Scientist: The target is a copper amine oxidase-like N-terminal domain-containing protein from Lentisphaera, and the binder is a nanobody.

Target sequence: MRKNILIFALLSALSFSCINTPANLKNEEGQYVARNGKVIVHLDKQATDLFYPSLKYLADDLGAQITYSSKTKLAMQGKLDKGYEVSIELEQKLKSVCEVRVYSSRHKKPNDILSNQVISELLPLLQ

Starting nanobody: QVQLQESGGGLVQAGGSLRLSCAASGNLDEDEVIGWYRQAPGKEREFVAAIPGQVNIVYADSVKGRFTISRDNAKNTVYLQMNSLKPEDTAVYYCASKNDKYWGQGTQVTVSS

A model of the two together, with the target as the first chain:
């Protein structure tokens, strides 16, 4: 219930700033900006170290019902009320650089607002 | 298949600048992460900087504020601008991609006192 209120508030906050930018770009306030429901960030971290913190965020902080998780594939998915879904994928791109990919949808359509919320809340927990 | 070729190394005095280039050939997407590593004699190879696309750049702490990585996708080339060079920056510099599957041959950077 409280997460539905937060999601609606974020939708209202982002509607006026519809930016068509590549994934992993930041807006003028230094926030990552999703494109087609996806936001991609890169960290000087090991993907295997980020798996459980990302899963814990998705389950505990975001409150999603986990529908898929695999430590081997470094991927997870969760569902929220009102047709929202979030997936998080992790990939080691260099020995020193992990790529974090967040994708969100509502009723199977890409949702930038939820992805922006997820990355803004998740990223501080991974650093 | 990806091939990487570094260039731009040389001898420079402390406080000076150099610009390294990493030219990539083959099928390299705009989102492919390219990074720089360096290895000084008798030391392990260490991470320097990476550029995942056009933004969201990653630097090692030891080079932040002095080195700048950039990418020209039209030329399929990544650049490392090295300013305020120190003798401890002396190393062979390598570029790498695809979880270190592909490496260049390296370019020597020597910073004299």
């Amino acid at each position: 219930m409280r997460k539905n209120i937060l999601i609606f508030a974020l939708l209202s906050a982002l509607s006026f700033s519809c930016i068509n930018t590549p994934a992993n770009l930041k807006n003028e306030e230094g926030q990552y900006v999703a494109r087609n429901g996806k936001v991609i960030v890169h960290l000087d971290k090991q993907a295997t170290d980020l798996f459980y913190p990302s899963l814990k965020y998705l389950a505990d902080d975001l409150g999603a019902q986990i529908t898929y998780s695999s430590k081997t594939k470094l991927a997870m998915q969760g569902k929220l009320d009102k047709g929202y879904e979030v997936s998080i994928e992790l990939e080691q791109k260099l020995k020193s650089v992990c790529e974090v990919r967040v994708y969100s949808s509502r009723h199977k359509k890409p949702n930038d607002i939820l992805s922006n919320q997820v990355i803004s809340e998740l990223l501080p927990l991974l650093q | 298949q990806v091939q990487l070729q570094e260039s731009g190394g040389g001898l420079v005095q402390a406080g000076g600048s150099l610009r390294l280039s990493c030219a990539a050939s083959g099928n390299l997407d705009e989102d492919e992460v390219i990074g720089w590593y360096r290895q000084a004699p008798g030391k392990e190879r260490e991470f320097v900087a990476a550029i995942p696309g056009q933004v969201n750049i990653v630097y090692a702490d030891s080079v932040k504020g002095r080195f700048t990585i950039s990418r020209d996708n039209a030329k399929n080339t990544v650049y490392l601008q090295m300013n305020s060079l120190k003798p401890e920056d002396t190393a062979v510099y390598y570029c790498a991609s695809k979880n270190d599957k592909y490496w260049g041959q390296g370019t020597q950077v020597t910073v004299s006192s």

How does this design sit on the target?

Colleague: It has no reliably predicted placement. All structures and binding effects discussed here are computed, not measured. Residues are numbered sequentially along each chain, without an antibody numbering scheme.

Scientist: What does I57T/S97I do?

Colleague: Ile57 in CDR2 and Ser97 in CDR3 have no assignable contacts to begin with. The mutant is predicted to bind better and becomes the parent sequence. Ile97 grazes target Leu94, while Thr57 finds no lasting partner. Such sparse contact does not explain the gain, and neither mutation can be credited alone.

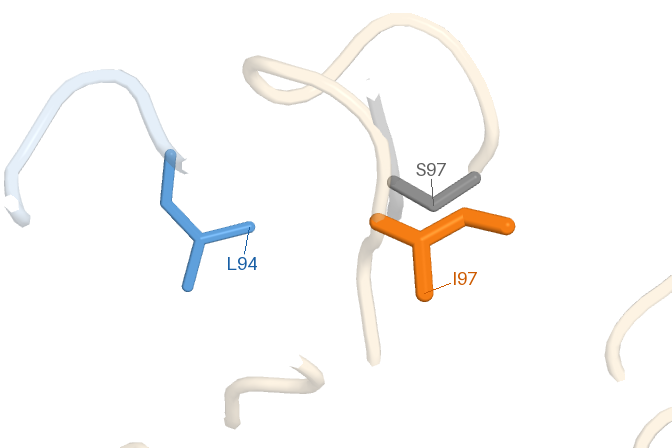
S97I beside target Leu94, with the old side chain gray, the new one orange and target residues blue. Only one of the repeated predictions is pictured each time, with dashes for its possible hydrogen bonds; the text follows the consensus of the predictions, so the two can differ.

Scientist: And Q54V, in CDR2?

Colleague: Gln54 brushes target Asn24 and Leu25. Valine is predicted to weaken binding, and the nanobody's placement becomes uncertain again. A longer, polar side chain may suit this spot better than a short, branched hydrophobe.

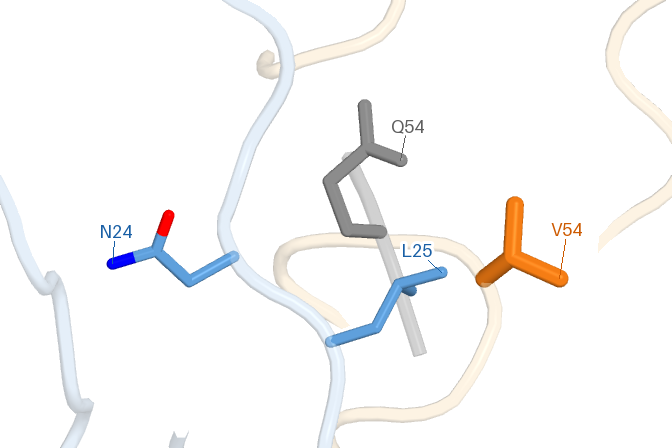
Q54V with target Asn24 and Leu25.

Scientist: What about P52G in the same loop?

Colleague: Pro52 rests against target His42. Glycine brings a large predicted gain and joins the parent sequence. Gly52 itself only skims His42, but binder Val33 and Asn56 now pack against that histidine, and Val58 against target Leu43. Removing the rigid proline ring probably lets the surrounding residues settle closer.

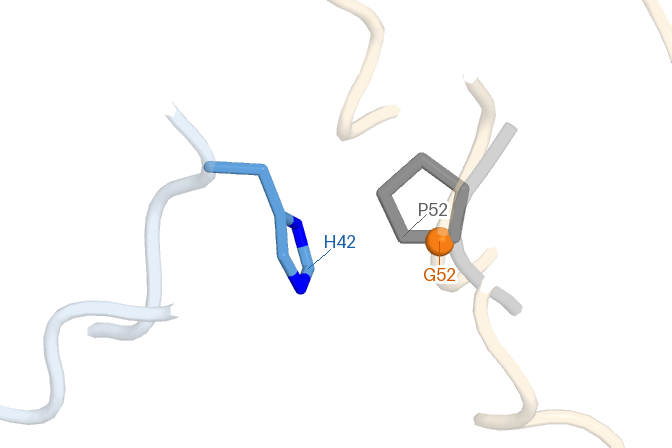
P52G next to target His42.

Scientist: How does N56P/A96S fare?

Colleague: Asn56 hydrogen-bonds to the backbone of target Ile40 and leans on His42, while Ala96 in CDR3 just reaches target Leu94. This mutant is predicted to bind far worse, with no dependable docking position. Proline cannot donate a hydrogen bond and restricts the backbone, which could disrupt CDR2, though Ser96 may contribute.

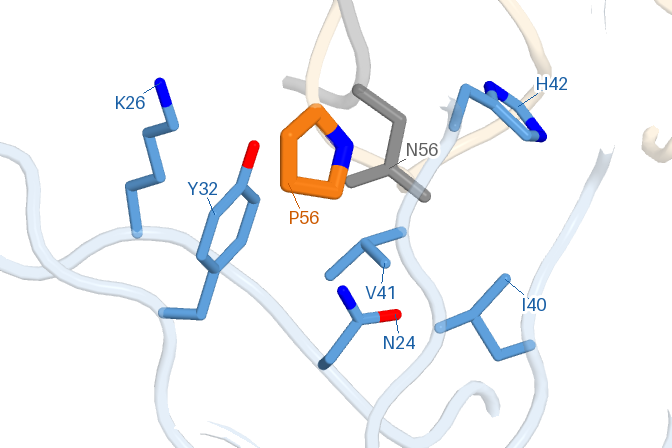
N56P near target Ile40, Val41 and His42.

Scientist: What happens with G52R/N56D?

Colleague: Gly52 lightly touches target His42, and Asn56 bonds to the backbone of target Ile40. The result is a large predicted loss. Both new residues contact His42, and Asp56 hydrogen-bonds to it, but the Ile40 bond is gone. Either the bulk at 52 or the loss of asparagine's donor group could be responsible.

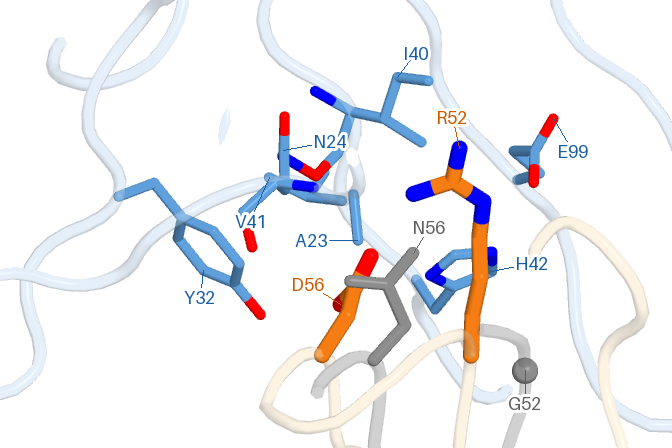
G52R/N56D around target Ile40, Val41 and His42.

Scientist: And N56S/K98G?

Colleague: Asn56 engages target Ile40 and His42, while Lys98 in CDR3 grazes target Lys93 and Leu94. The pair is predicted to be harmless but no improvement, so the parent sequence stays. Ser56 trades the Ile40 bond for hydrogen bonds to the backbone and side chain of His42, nestling against it and target Val41. Gly98 keeps the faint contacts. The trade may be even, or the mutations may offset each other.

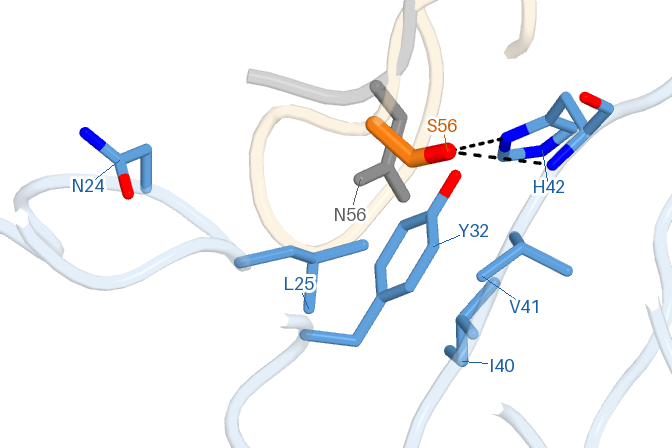
N56S with target Ile40, Val41 and His42.

Scientist: What does D100E do in CDR3?

Colleague: Asp100 lies against target Lys95 and hydrogen-bonds to its backbone. Glutamate is predicted to weaken binding greatly. It keeps those contacts, but the binder's framework Tyr37 loses its bond to the backbone of target Ser96. The charge is unchanged, so the extra methylene probably nudges the neighbouring interface out of alignment.

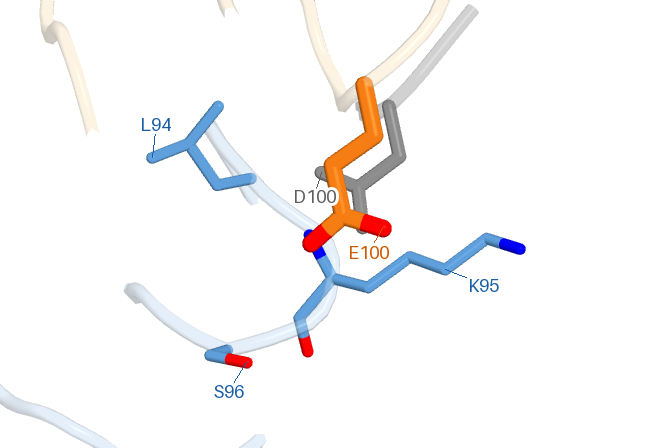
D100E beside target Leu94, Lys95 and Ser96.

Scientist: How about T57F/K98W?

Colleague: Thr57 has only glancing contact with target Tyr32, as does Lys98 with target Lys93 and Leu94. The mutant is predicted to bind much worse. Neither aromatic ring finds a consistent partner, the nanobody shifts, and its Val58 leaves target Val97. The present orientation may lack room for one or both rings.

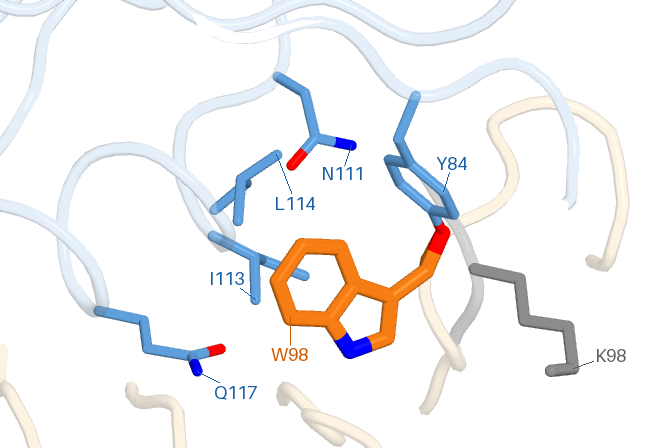
K98W with target Tyr84, Ile113 and Leu114, the old binder superimposed on the new pose.

Scientist: And V55Y/A96L?

Colleague: Val55 in CDR2 sits against target Leu25, and Ala96 brushes target Leu94. Together the mutations are predicted to be harmful. Tyr55 contacts target Pro22 instead, while Leu96 still only brushes Leu94. The larger side chains seem to relocate contact without improving the fit.

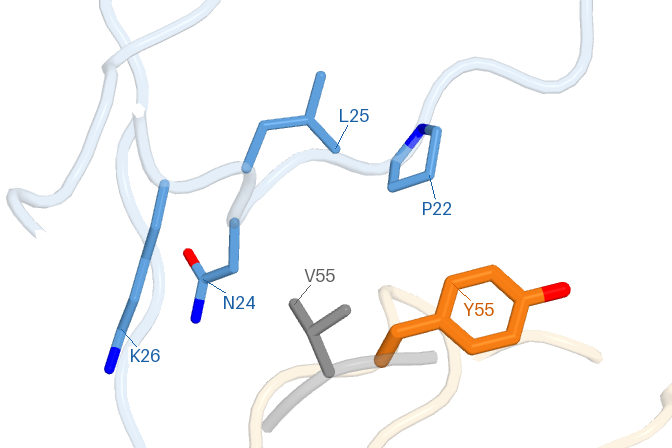
V55Y near target Pro22 and Leu25.

Scientist: What comes of I97Y/N99W in CDR3?

Colleague: Ile97 skims target Leu94. Asn99 pairs backbone to backbone with target Lys93 and also hydrogen-bonds to the backbone of Lys95. There is a large predicted loss, and no trustworthy placement remains. Bulky rings may prevent the close approach that backbone pairing requires, although their separate effects are unknown.

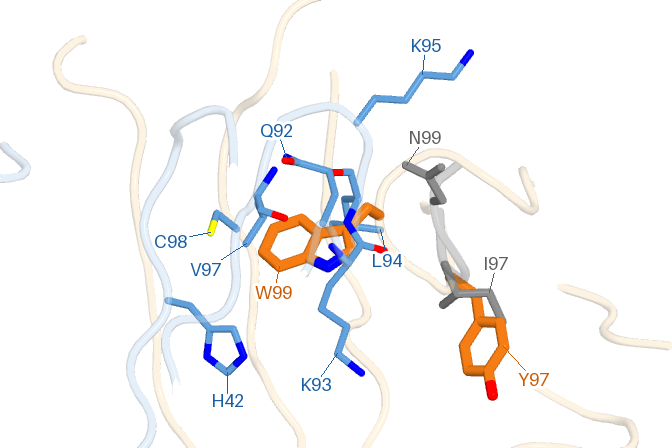
I97Y/N99W near target Lys93, Leu94 and Lys95, the mutant superimposed on the earlier design's pose.

Scientist: What about N56S/I97S?

Colleague: Asn56 bonds to the backbone of target Ile40 and rests on His42, while Ile97 hardly meets target Leu94. This pair is predicted to strengthen binding and enters the parent sequence. Ser56 again packs against target Val41 and His42, bonding to the histidine's backbone and side chain. Ser97, the starting residue restored, grazes target Lys93 and Leu94, and binder Glu32 gains a salt bridge to Lys93. Since N56S/K98G was neutral, the smaller residue at 97 may help the loops settle, but neither mutation is isolated.

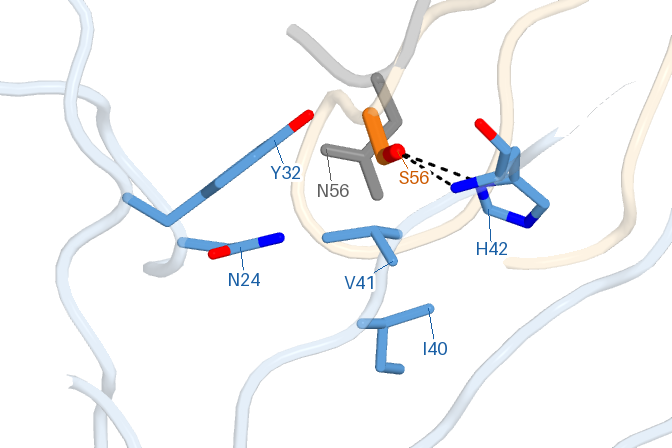
N56S alongside target Ile40, Val41 and His42.

Scientist: How does E32Y/V58H compare with that?

Colleague: Glu32 in CDR1 makes that salt bridge, and Val58 in CDR2 fits against target His42, Leu43, Asp44 and Val97. The mutant is predicted to bind far worse. Tyr32 has no stable contact. His58 bonds to the His42 backbone but gives up Leu43 and Val97. Binder Ser56 loses its own bond to that backbone, Val33 leaves His42, and Phe47 leaves Asp44. Losing the charge pair and disturbing the hydrophobic fit could both matter.

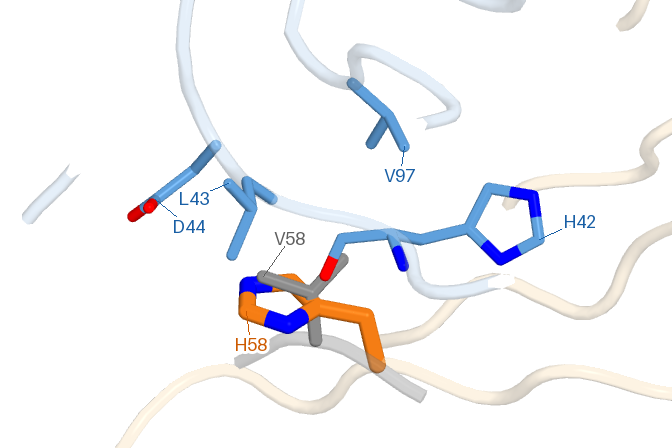
V58H among target His42, Leu43, Asp44 and Val97.

Scientist: And G35D, in CDR1?

Colleague: Gly35 makes marginal contact with target Leu94. Aspartate is predicted to be very harmful, leaving the complex without a well-defined arrangement. Glycine probably leaves space beside that leucine, where a carboxylate would be crowded and poorly hydrated.

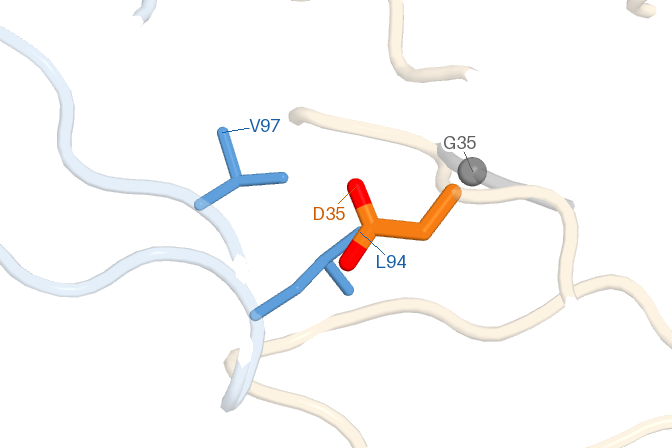
G35D near target Leu94 and Val97, the mutant superimposed on the earlier design's pose.

Scientist: What does E32R/S56D do?

Colleague: Glu32 pairs with target Lys93, and Ser56 holds target Val41 and His42. The predicted loss is large. Arg32 finds no lasting partner and may be repelled by the lysine. Asp56 keeps the His42 bonds and adds one to target Tyr32, yet the nanobody moves, separating its Val58 from target Val97 and breaking the bond from Asn99 to target Lys95. A new hydrogen bond apparently cannot compensate for the wider disruption.

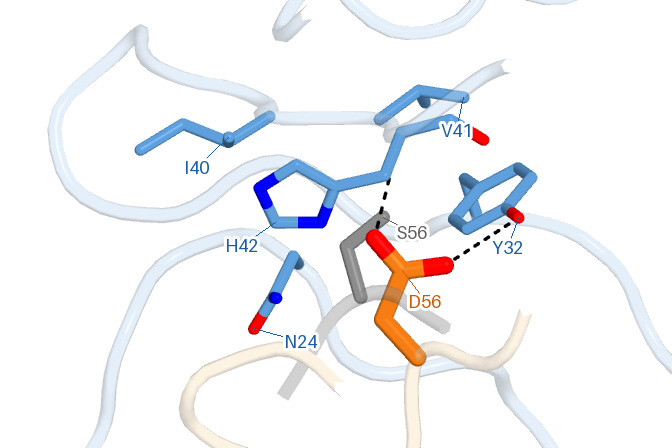
S56D with target Tyr32, Val41 and His42.

Scientist: How about S97N/N99R?

Colleague: Ser97 brushes target Lys93 and Leu94, and Asn99 bonds to the target backbone at Lys93 and Lys95. These mutations are predicted to weaken binding sharply. Arg99 retains the Lys93 pairing but bonds to the backbone of target Gln92 in place of Lys95. Asn97 grazes only Leu94, and binder Glu32 loses its salt bridge. Larger residues here may upset how CDR3 and CDR1 meet the target together.

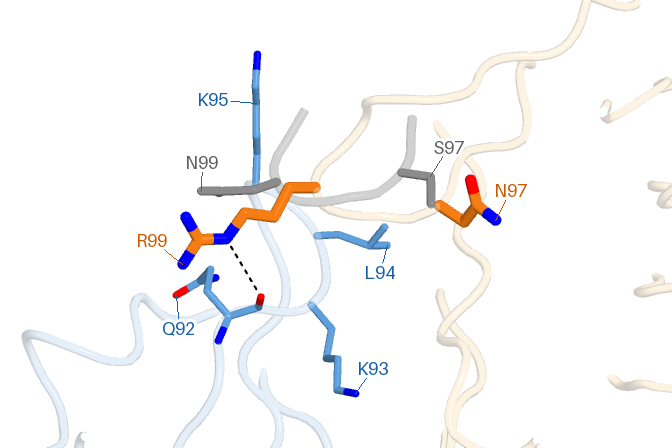
S97N/N99R along target Gln92, Lys93, Leu94 and Lys95.

Scientist: And G53Y/D100E?

Colleague: Gly53 in CDR2 lightly touches target Asn24, Ile40 and His42, while Asp100 holds target Lys95. The mutant is predicted to bind much worse. Tyr53 packs against Ile40 and Glu100 adds contact with target Leu94, but the binder loses the Glu32 salt bridge and the bond from Tyr37 to the target Ser96 backbone. D100E alone breaks that same bond and could explain the outcome, leaving the effect of Tyr53 unclear.

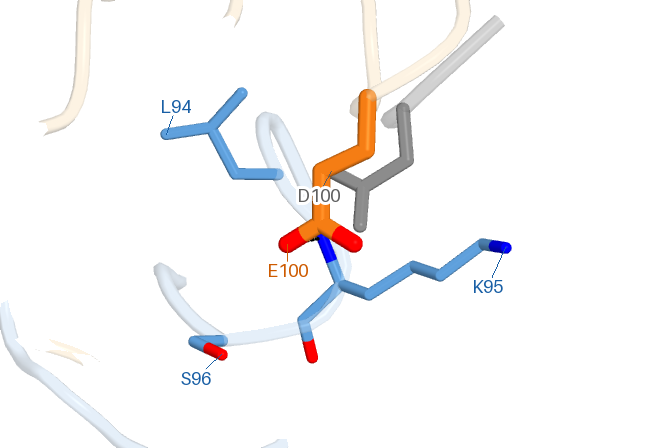
D100E with target Leu94, Lys95 and Ser96.

Scientist: What happens with I34Y/K98Y?

Colleague: Ile34 in CDR1 skims target Leu94, and Lys98 skims both Lys93 and Leu94. This is a predicted loss. The tyrosines keep the same faint contacts. Binder Asp31 gains a backbone hydrogen bond to Lys93 and Val55 meets target Ala23, but the Glu32 salt bridge disappears, which may outweigh those additions.

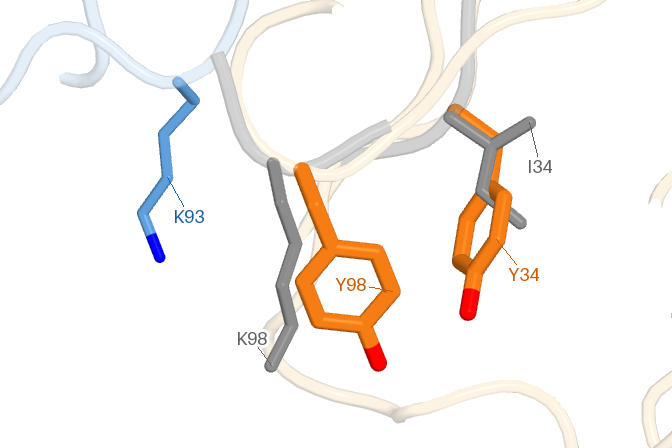
I34Y/K98Y near target Lys93.

Scientist: And Q54D?

Colleague: In this parent sequence, Gln54 hydrogen-bonds to the backbones of target Lys38 and Ile40 and lies along Val39 and Ile40. Aspartate is predicted to bind worse. It instead contacts target Ala23 and Asn24, bonding to the Ala23 backbone. Shorter and lacking an amide donor, it probably cannot reproduce glutamine's hold on the strand.

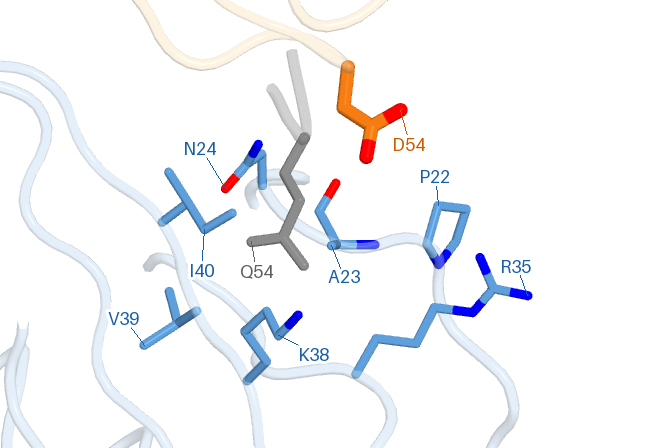
Q54D with target Ala23, Asn24, Lys38, Val39 and Ile40.

Scientist: Which design comes out best overall?

Colleague: The one carrying P52G/N56S/I57T, with position 97 back to serine. It is predicted to bind far better than the start, and its interface is modelled with confidence.

Final nanobody: QVQLQESGGGLVQAGGSLRLSCAASGNLDEDEVIGWYRQAPGKEREFVAAIGGQVSTVYADSVKGRFTISRDNAKNTVYLQMNSLKPEDTAVYYCASKNDKYWGQGTQVTVSS

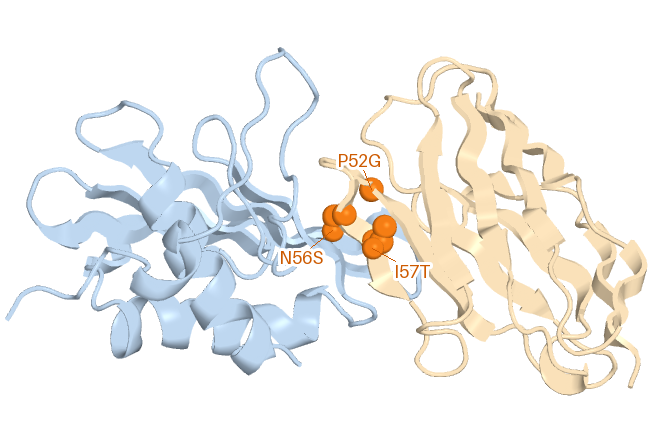
The whole final complex, with the target pale blue, the binder pale orange and side chains that differ from the start as orange spheres.

Scientist: So what does this target want from a binder?

Colleague: The predictions favor a close fit to target residues Lys38 to Asp44 and Lys93 to Val97, much of it through hydrogen bonds to their backbone. Along the first stretch, the binder does best with a long neutral amide at Gln54, a small hydroxyl at Ser56 beside target His42, and glycine at 52, which seems to let the loop settle. The compact hydrophobes Val33 and Val58 and the framework aromatic Phe47 bridge both stretches.

Along the second, the predictions favor acidic Glu32 opposite target Lys93, the short polar Asn99 and Asp100 against the target backbone, and framework Tyr37 bonding to target Ser96. The roles of Val33, Tyr37 and Phe47 rest on modelled contacts alone, and positions 32, 56, 58 and 99 change only in paired mutations.

They argue against aspartate at 35, valine or aspartate at 54, and even the modest lengthening of Asp100 to glutamate. Mutants that put aromatic rings at lightly touching positions are all predicted to bind worse, so faint contact should not be read as room to fill. The favored side chains are those that leave the backbone hydrogen bonds and the salt bridge intact.